# Mutating a minibinder against a Streptomyces cupin domain protein

Target, a cupin domain-containing protein from Streptomyces: MDVFRPFERRSDGPQVDFIDLAVVPPGSEIGRHRHGDDEEWYVVLEGSATMLLDGEEFPVSAGDIIINRPFGEHGLRNDSDRDVRLFVFQASR

Starting design, an 88-residue minibinder: QDVELVEDEDGNYTLDVNSNDPEILKAAEKHKKELEKFAKEVAKAGSEEDAAEVIRDFFKKVQGEPDREALKAIVAIVAAILLQIFSQ

Modelled complex:
């Protein structure tokens, strides 16, 4: 999995923690994890995958925007045969 | 109606925003020329690393936004631009 982080918050900067471009190859995943007081957006730029959000799984594909709310748990699994391209944005309160 | 990106024959982009969200409208008007330049530059990027650099340069210009809701509106417009550029 390739992750390019063009932006990362400094301690005195705006309330954006980071912005990533990620390429998730077939069979790879972004591991399930729980967030604190933050909000994370997954924007599927290309491909399709399975999203885990707060104990549920559902398909996502290019054009979908998933907003992971504060104190939620989420992950993403590429169970397709093509790369998934994501734009990821995270902001803390 | 939403955020649309219209490309001309020379590869230049015009940002056309039709949103009911006043924060998105305000962000689009404030940053219209920067967003249009961003779209052209990211469309020409030859790699993910190059695209990431274009995104970083754009967000350095808007990093001083004091309002979290204003910044989220900018991110939503950027996401819509990326979706249209990476669409099949």
């Amino acid at each position: 999995m390739d992750v390019f982080r063009p932006f990362e918050r400094r301690s005195d900067g705006p309330q954006v923690d980071f912005i990533d471009l990620a390429v998730v190859p077939p069979g790879s995943e972004i591991g399930r994890h729980r967030h604190g007081d933050d909000e994370e957006w997954y924007v599927v730029l290309e491909g399709s995958a399975t999203m885990l959000l707060d104990g549920e799984e559902f398909p996502v594909s290019a054009g979908d925007i998933i907003i992971n709310r504060p104190f939620g748990e989420h992950g993403l699994r590429n169970d397709s045969d093509r790369d998934v391209r994501l734009f990821v944005f995270q902001a803390s309160r | 109606q939403d955020v649309e990106l219209v490309e001309d024959e020379d590869g230049n982009y015009t940002l056309d925003v039709n949103s009911n969200d006043p924060e998105i409208l305000k962000a689009a008007e404030k940053h219209k020329k920067e967003l249009e330049k961003f779209a052209k530059e990211v469309a020409k990027a030859g790699s993910e690393e190059d695209a990431a650099e274009v995104i970083r340069d754009f967000f350095k210009k808007v990093q001083g936004e004091p309002d979290r809701e204003a910044l989220k509106a900018i991110v939503a417009i950027v996401a819509a631009i990326l979706l249209q550029i990476f669409s099949q």

The site is a largely hydrophobic surface of target strands, including Phe4, Ile19, Leu21, Trp41, Val43, Leu45, Phe87 and Phe89. It also takes in the charged Glu39, Arg85 and Arg93 and loop residues such as Pro6, Phe7 and Val16. The binder meets it with helices 2 and 3.

All structures and effects here come from a predictive model, and real binding may differ. Each round mutates the template, the best design so far, and is compared with it. Residues belong to the binder unless assigned to the target.

## Helix 3 and the approach from helix 2

Round 1 makes Arg68→Tyr/Val78→Ala in helix 3, where Arg68 lies against the like-charged target Arg93 and Val78 rests on target Phe87. The pair is predicted to be severely damaging. The model finds no reliable placement for the variant. Lost hydrophobic bulk at 78 or a poorly fitting ring at 68 could be responsible.

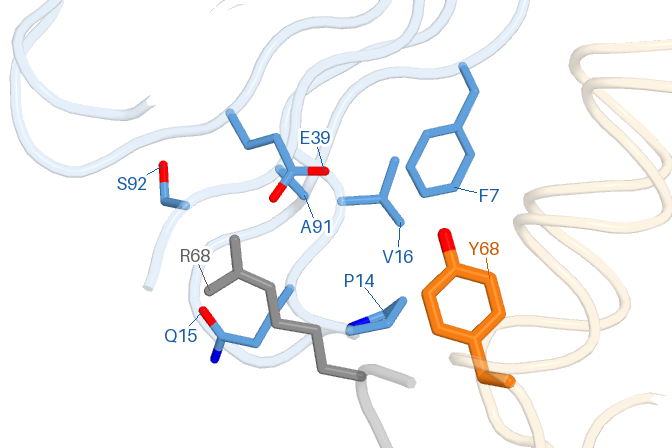
Arg68→Tyr near target Gln15, Glu39 and Ala91, with the variant overlaid on the earlier pose (old side chain gray, new orange, target residues blue). Each close-up shows one of several predicted models, with close polar atoms joined by dashes; the text goes by what most predictions agree on, which may be fewer bonds.

Round 2 tests Gln63→Gly in helix 2, at a residue touching target Phe7. By the model, the variant is less likely to bind, and its docking is uncertain. Glycine has no side chain to meet the ring and may also loosen the helix.

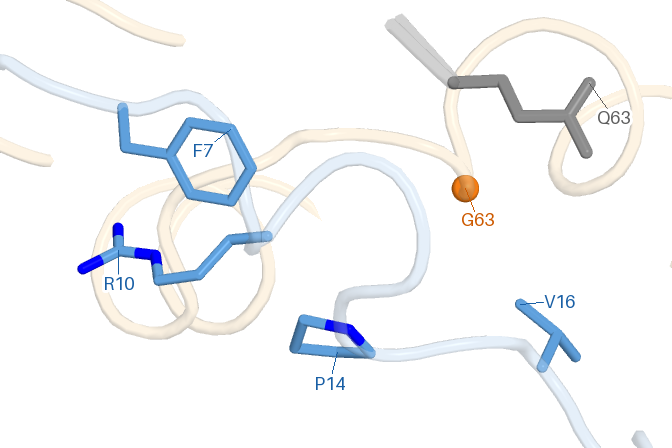
Gln63→Gly with target Phe7, Arg10, Pro14 and Val16.

Round 3 introduces Phe86→Tyr at the end of helix 3, where the ring lies on target Leu45. This is predicted to be advantageous, and the variant becomes the template. Tyr86 keeps that contact and also reaches target Arg85. A ring tipped with a hydroxyl plausibly suits this border between hydrophobic and polar surface.

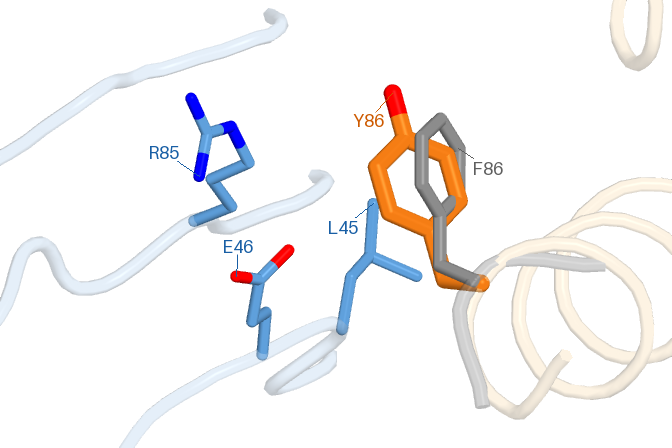
Phe86→Tyr with target Leu45, Glu46 and Arg85.

In round 4, Pro66→Val alters a loop residue that only grazes target Gln15. The model rates the variant less likely to bind. Val66 has no persistent target contact, so the interface explains little; proline may help shape the turn into helix 3.

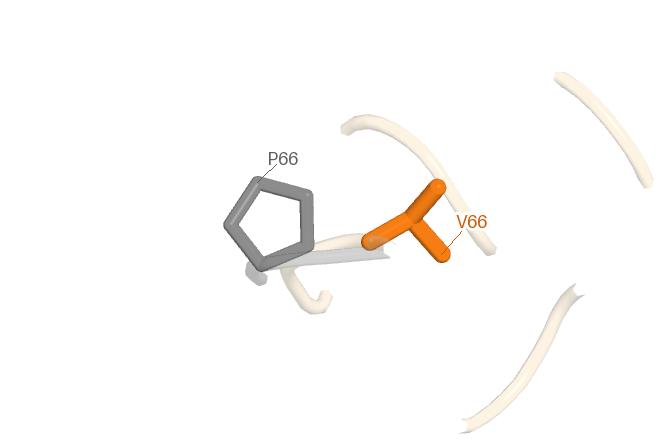
Pro66→Val, with the earlier binder overlaid on the new pose and no target residue near enough to show.

## The charged edges

Round 5 makes Glu48→Ile in helix 2. Glu48 touches target Phe4 and Val23 and forms a salt bridge with target Arg85. The mutation is predicted to be damaging. Ile48 lies against target Leu21, Leu45 and Arg85 instead, while Leu83 loses contact with target Gly63. The new hydrophobic packing apparently cannot make up for the charge pair.

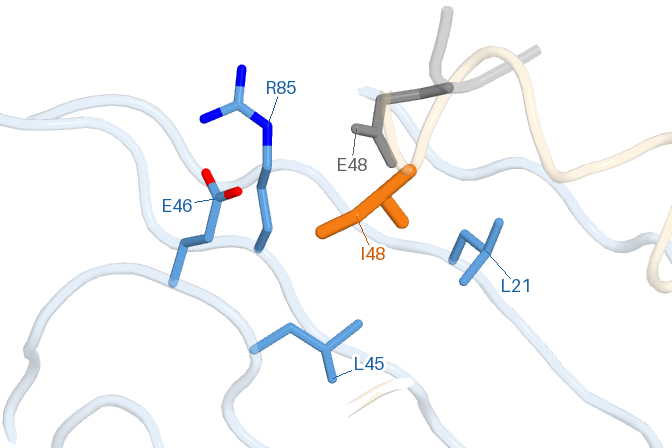
Glu48→Ile with target Leu21, Leu45, Glu46 and Arg85, the earlier binder overlaid on the new pose.

Round 6 combines Glu48→Lys/Arg56→Lys, replacing the partner of target Arg85 and a helix 2 residue that rests on target Pro6. Binding is far less likely, by the model. No dependable pose emerges. Lys48 would put a positive charge beside target Arg85, although the change at 56 may contribute too.

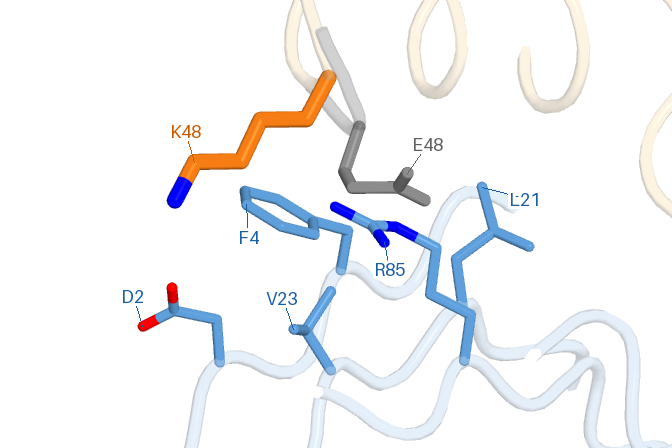
Glu48→Lys with target Phe4, Val23 and Arg85, the variant overlaid on the earlier pose.

Round 7 tries Glu48→Lys/Val75→Asn. Glu48 again starts in its salt bridge, and Val75 in helix 3 contacts target Phe87 and Phe89. The predicted damage is severe, with the docking unresolved. Charge repulsion at 48 and a polar amide against aromatic rings are both plausible causes that this round cannot separate.

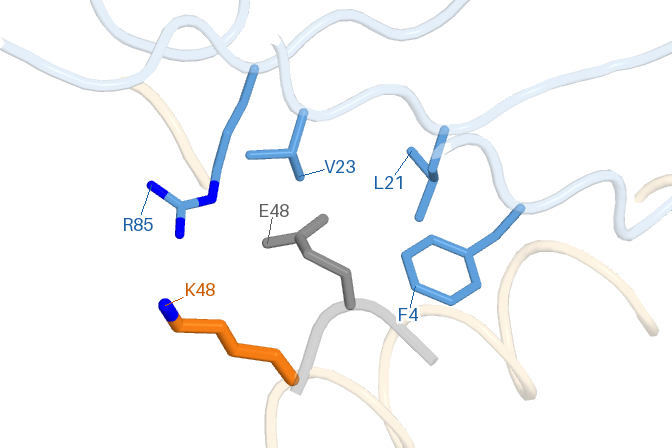
Glu48→Lys with target Phe4, Leu21, Val23 and Arg85, the variant overlaid on the earlier pose.

Round 8 makes Arg68→Glu. In this template, Arg68 hydrogen-bonds to the backbone of target Ser92. The variant is less likely to bind, according to the model. Glu68 merely brushes target Ala91 and Ser92. It probably suffers from losing the hydrogen bond and from bringing a negative charge near target Glu39.

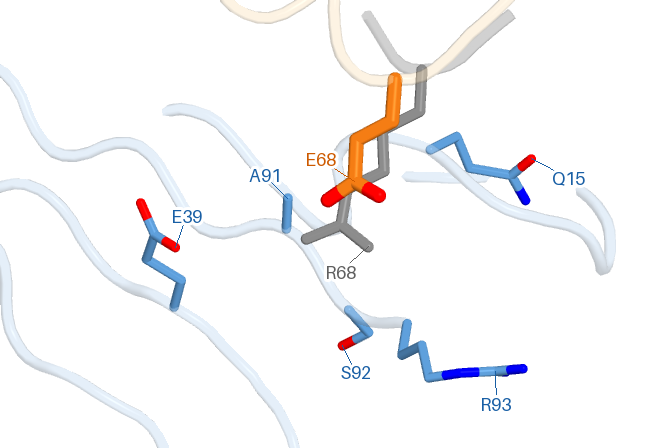
Arg68→Glu with target Gln15, Glu39, Ser92 and Arg93.

## Around target Phe4, Trp41 and Arg85

Round 9 shortens two acidic residues with Glu48→Asp/Glu65→Asp. Glu48 contacts target Phe4, Val23 and Arg85, while Glu65 in the loop just reaches target Gln15. The pair is predicted to be strongly advantageous and is carried forward. Asp48 keeps the packing and salt bridge, and Asp65 has no lasting target contact. Leu82 gains target Leu45, while Ala52 and Ile55 lose target Pro6 and Leu21, respectively. The shorter acid at 48 may let the helices seat differently, but neither mutation is tested alone.

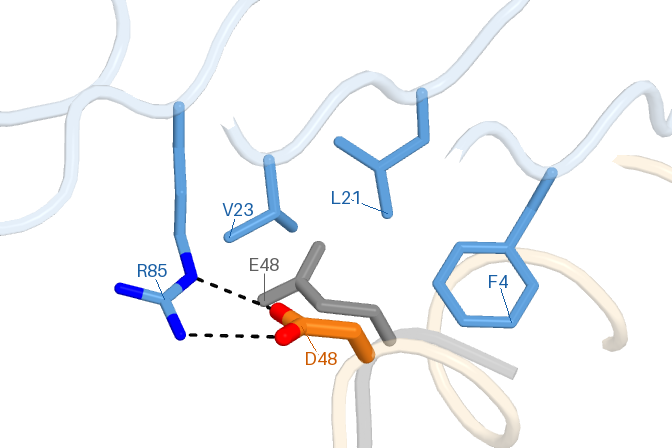
Glu48→Asp with target Phe4, Leu21, Val23 and Arg85.

Round 10 tests Ala76→Arg, at a helix 3 position against target Trp41. The model predicts that it is tolerated, without a gain, so the template stays. Arg76 still touches the tryptophan, and Lys72 now does too. The position seems open enough to accommodate a long side chain.

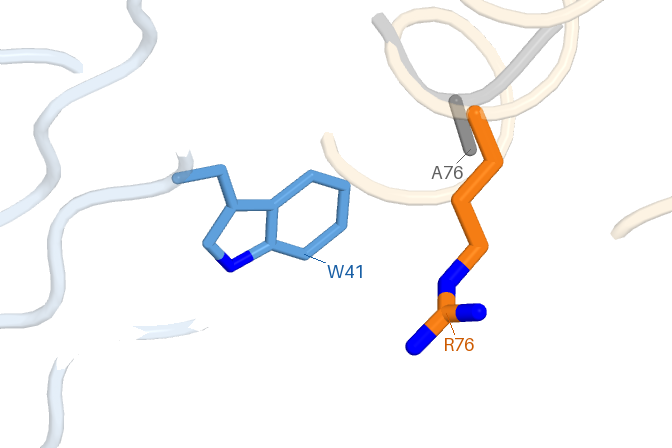
Ala76→Arg with target Trp41.

Round 11 makes Glu49→Arg/Asp65→Glu. Glu49 in helix 2 lies on target Phe4, and Asp65 makes no regular target contact. Predicted binding is essentially unchanged, and the template is retained. Arg49 keeps the Phe4 contact, while Glu65 skims target Pro14. Unless the two effects cancel, charge at 49 and length at 65 matter little, which points tentatively to Asp48 as the source of the gain in round 9.

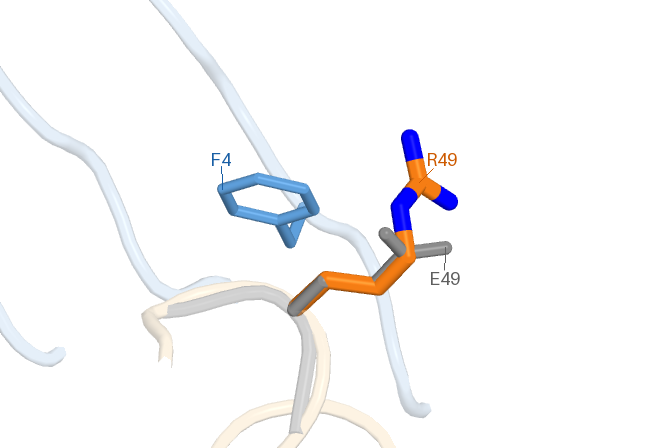
Glu49→Arg with target Phe4.

Round 12 applies Tyr86→Phe to the ring resting on target Leu45. By the model, this makes binding less likely. Phe86 holds the same contact, and Asp48 adds packing against target Arg85. The contacts do not account for the loss, but rounds 3 and 12 agree in favoring the hydroxyl.

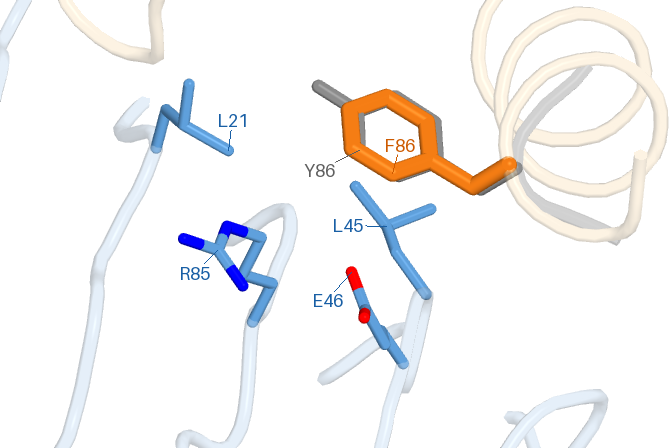
Tyr86→Phe with target Leu21, Leu45, Glu46 and Arg85.

Round 13 pairs Asp48→Glu/Ala51→Glu in helix 2. Asp48 contacts target Phe4, Val23 and Arg85, and Ala51 lightly touches target Leu21. The combination is predicted to be highly damaging. Both positions keep their contacts, but the shifts at Ala52, Ile55 and Leu82 seen in round 9 reverse. This fits a preference for the shorter acid at 48, though a charge at 51 beside a target leucine could also be costly.

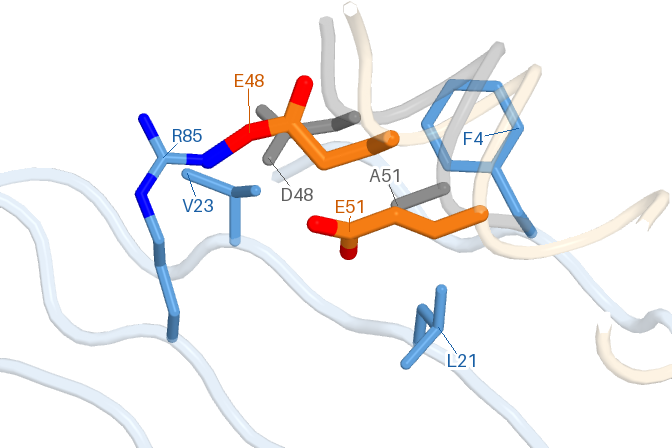
Asp48→Glu/Ala51→Glu with target Phe4, Leu21, Val23 and Arg85.

## The central strands and flanking loops

Round 14 makes Leu83→Glu in helix 3, where the leucine sits among target Val43, Leu45, Gly63 and Ile65. The variant is far less likely to bind, by the model, which cannot place it with confidence. Burying a carboxylate in this hydrophobic patch probably costs hydration with no charge partner in return.

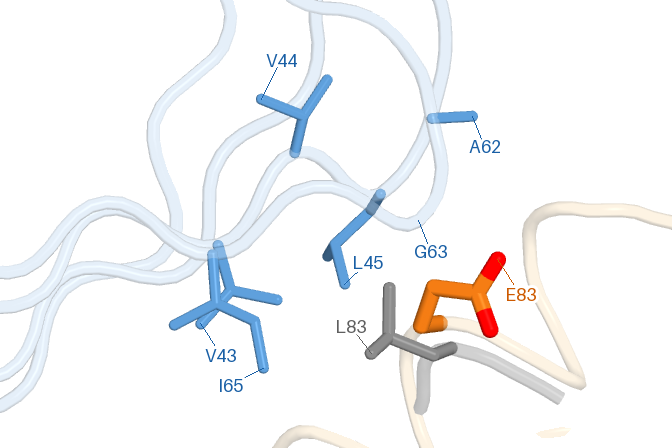
Leu83→Glu with target Val43, Leu45, Gly63 and Ile65.

Round 15 introduces Val75→Leu, at a residue contacting target Trp41, Phe87 and Phe89. The model predicts an advantage, and this variant becomes the template. Leu75 keeps target Phe89 and trades the other rings for target Val16 and Ile19. Phe59 gains target Phe7 and Val16, Lys72 moves from target Phe89 to Ala91, and Leu82 loses target Leu45. The longer side chain likely fills hydrophobic space that valine cannot reach.

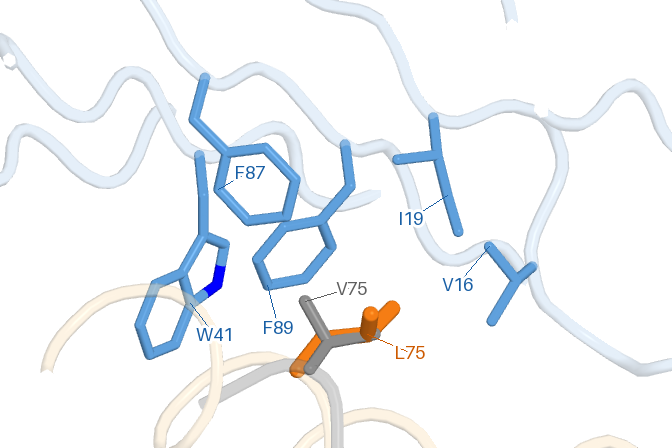
Val75→Leu with target Val16, Ile19, Trp41, Phe87 and Phe89.

Round 16 tests Arg56→Trp, replacing the side chain that lies on target Pro6. It is predicted to be very damaging. Trp56 touches both target Pro6 and Phe7, but Phe59 loses target Phe7, Lys72 loses target Ala91, and Arg68 moves away from target Arg93. The added aromatic contact may come at the expense of the fit elsewhere.

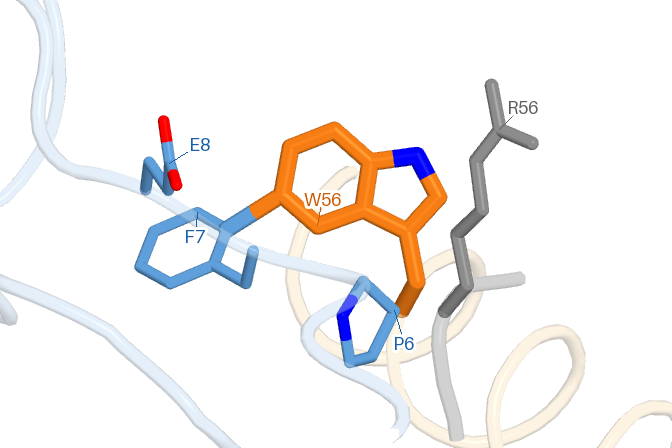
Arg56→Trp with target Pro6, Phe7 and Glu8.

Round 17 makes Arg56→Leu at the same contact with target Pro6. Binding is much less likely, by the model. Leu56 retains the contact, and Arg68 again leaves target Arg93, which hardly explains so large a loss. Since both hydrophobic replacements fare poorly, arginine's charge or polar tip may matter here.

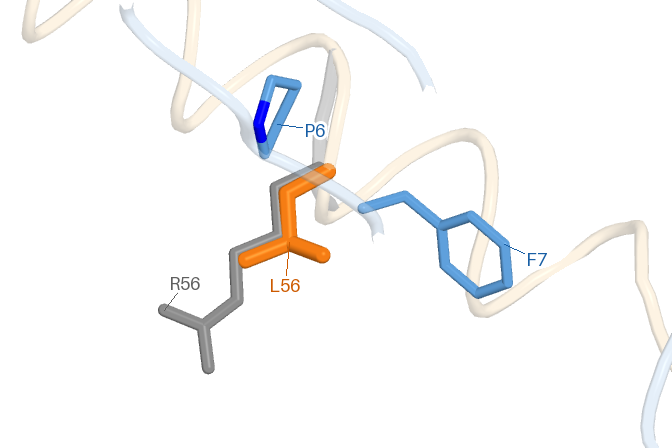
Arg56→Leu with target Pro6 and Phe7.

Round 18 tries Arg68→His. In this template, Arg68 makes a backbone hydrogen bond to target Gln15, a salt bridge with target Glu39, and contacts with target Gln15, Ala91 and Arg93. The mutation is predicted to be tolerated, with no gain, and is not kept. His68 preserves the hydrogen bond and packing and adds target Ser92. Glu69 pairs with target Arg93, and Leu71 reaches target Gln15. These additions, with relief of the like-charge contact, may offset the lost salt bridge.

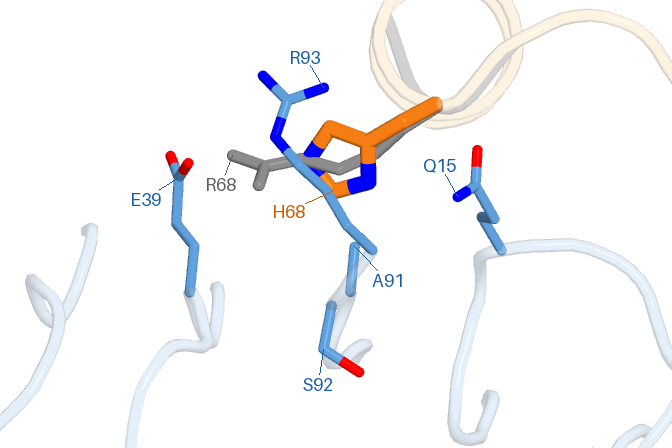
Arg68→His with target Gln15, Glu39, Ala91, Ser92 and Arg93.

## The resulting interface

The best design comes from round 15 and carries Glu48→Asp/Glu65→Asp/Val75→Leu/Phe86→Tyr. The model places it confidently and rates it far more likely to bind than the starting design.

Final design: QDVELVEDEDGNYTLDVNSNDPEILKAAEKHKKELEKFAKEVAKAGSDEDAAEVIRDFFKKVQGDPDREALKAILAIVAAILLQIYSQ

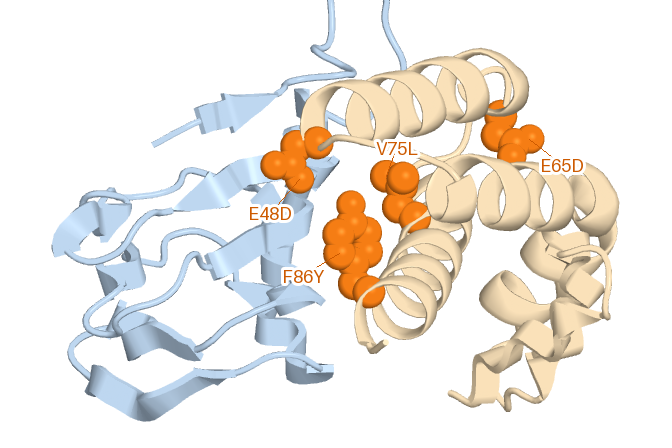
The final complex, with the target pale blue, the binder pale orange and side chains that differ from the start as orange spheres.

The predictions favor a hydrophobic helix 3 face across the target's strands. Leucine is preferred to valine at 75, reaching target Val16, Ile19 and Phe89, and Leu83 covers the patch around target Val43 and Leu45. Tyrosine is preferred to phenylalanine at 86. Ile55, Phe59, Leu71, Val78, Ala79 and Leu82 complete the modelled core, although none is tested individually.

At the edges, the predictions favor an acid at 48, probably aspartate, to pair with target Arg85, and arginine at 56 over target Pro6. Position 68 accepts arginine or histidine, and Gln63 and Pro66 are worth retaining. Positions 49, 65 and 76 appear more permissive. The model argues against an acid at 68 or 83, loss of the acid at 48, and hydrophobic replacements at 56, even one that adds a target contact.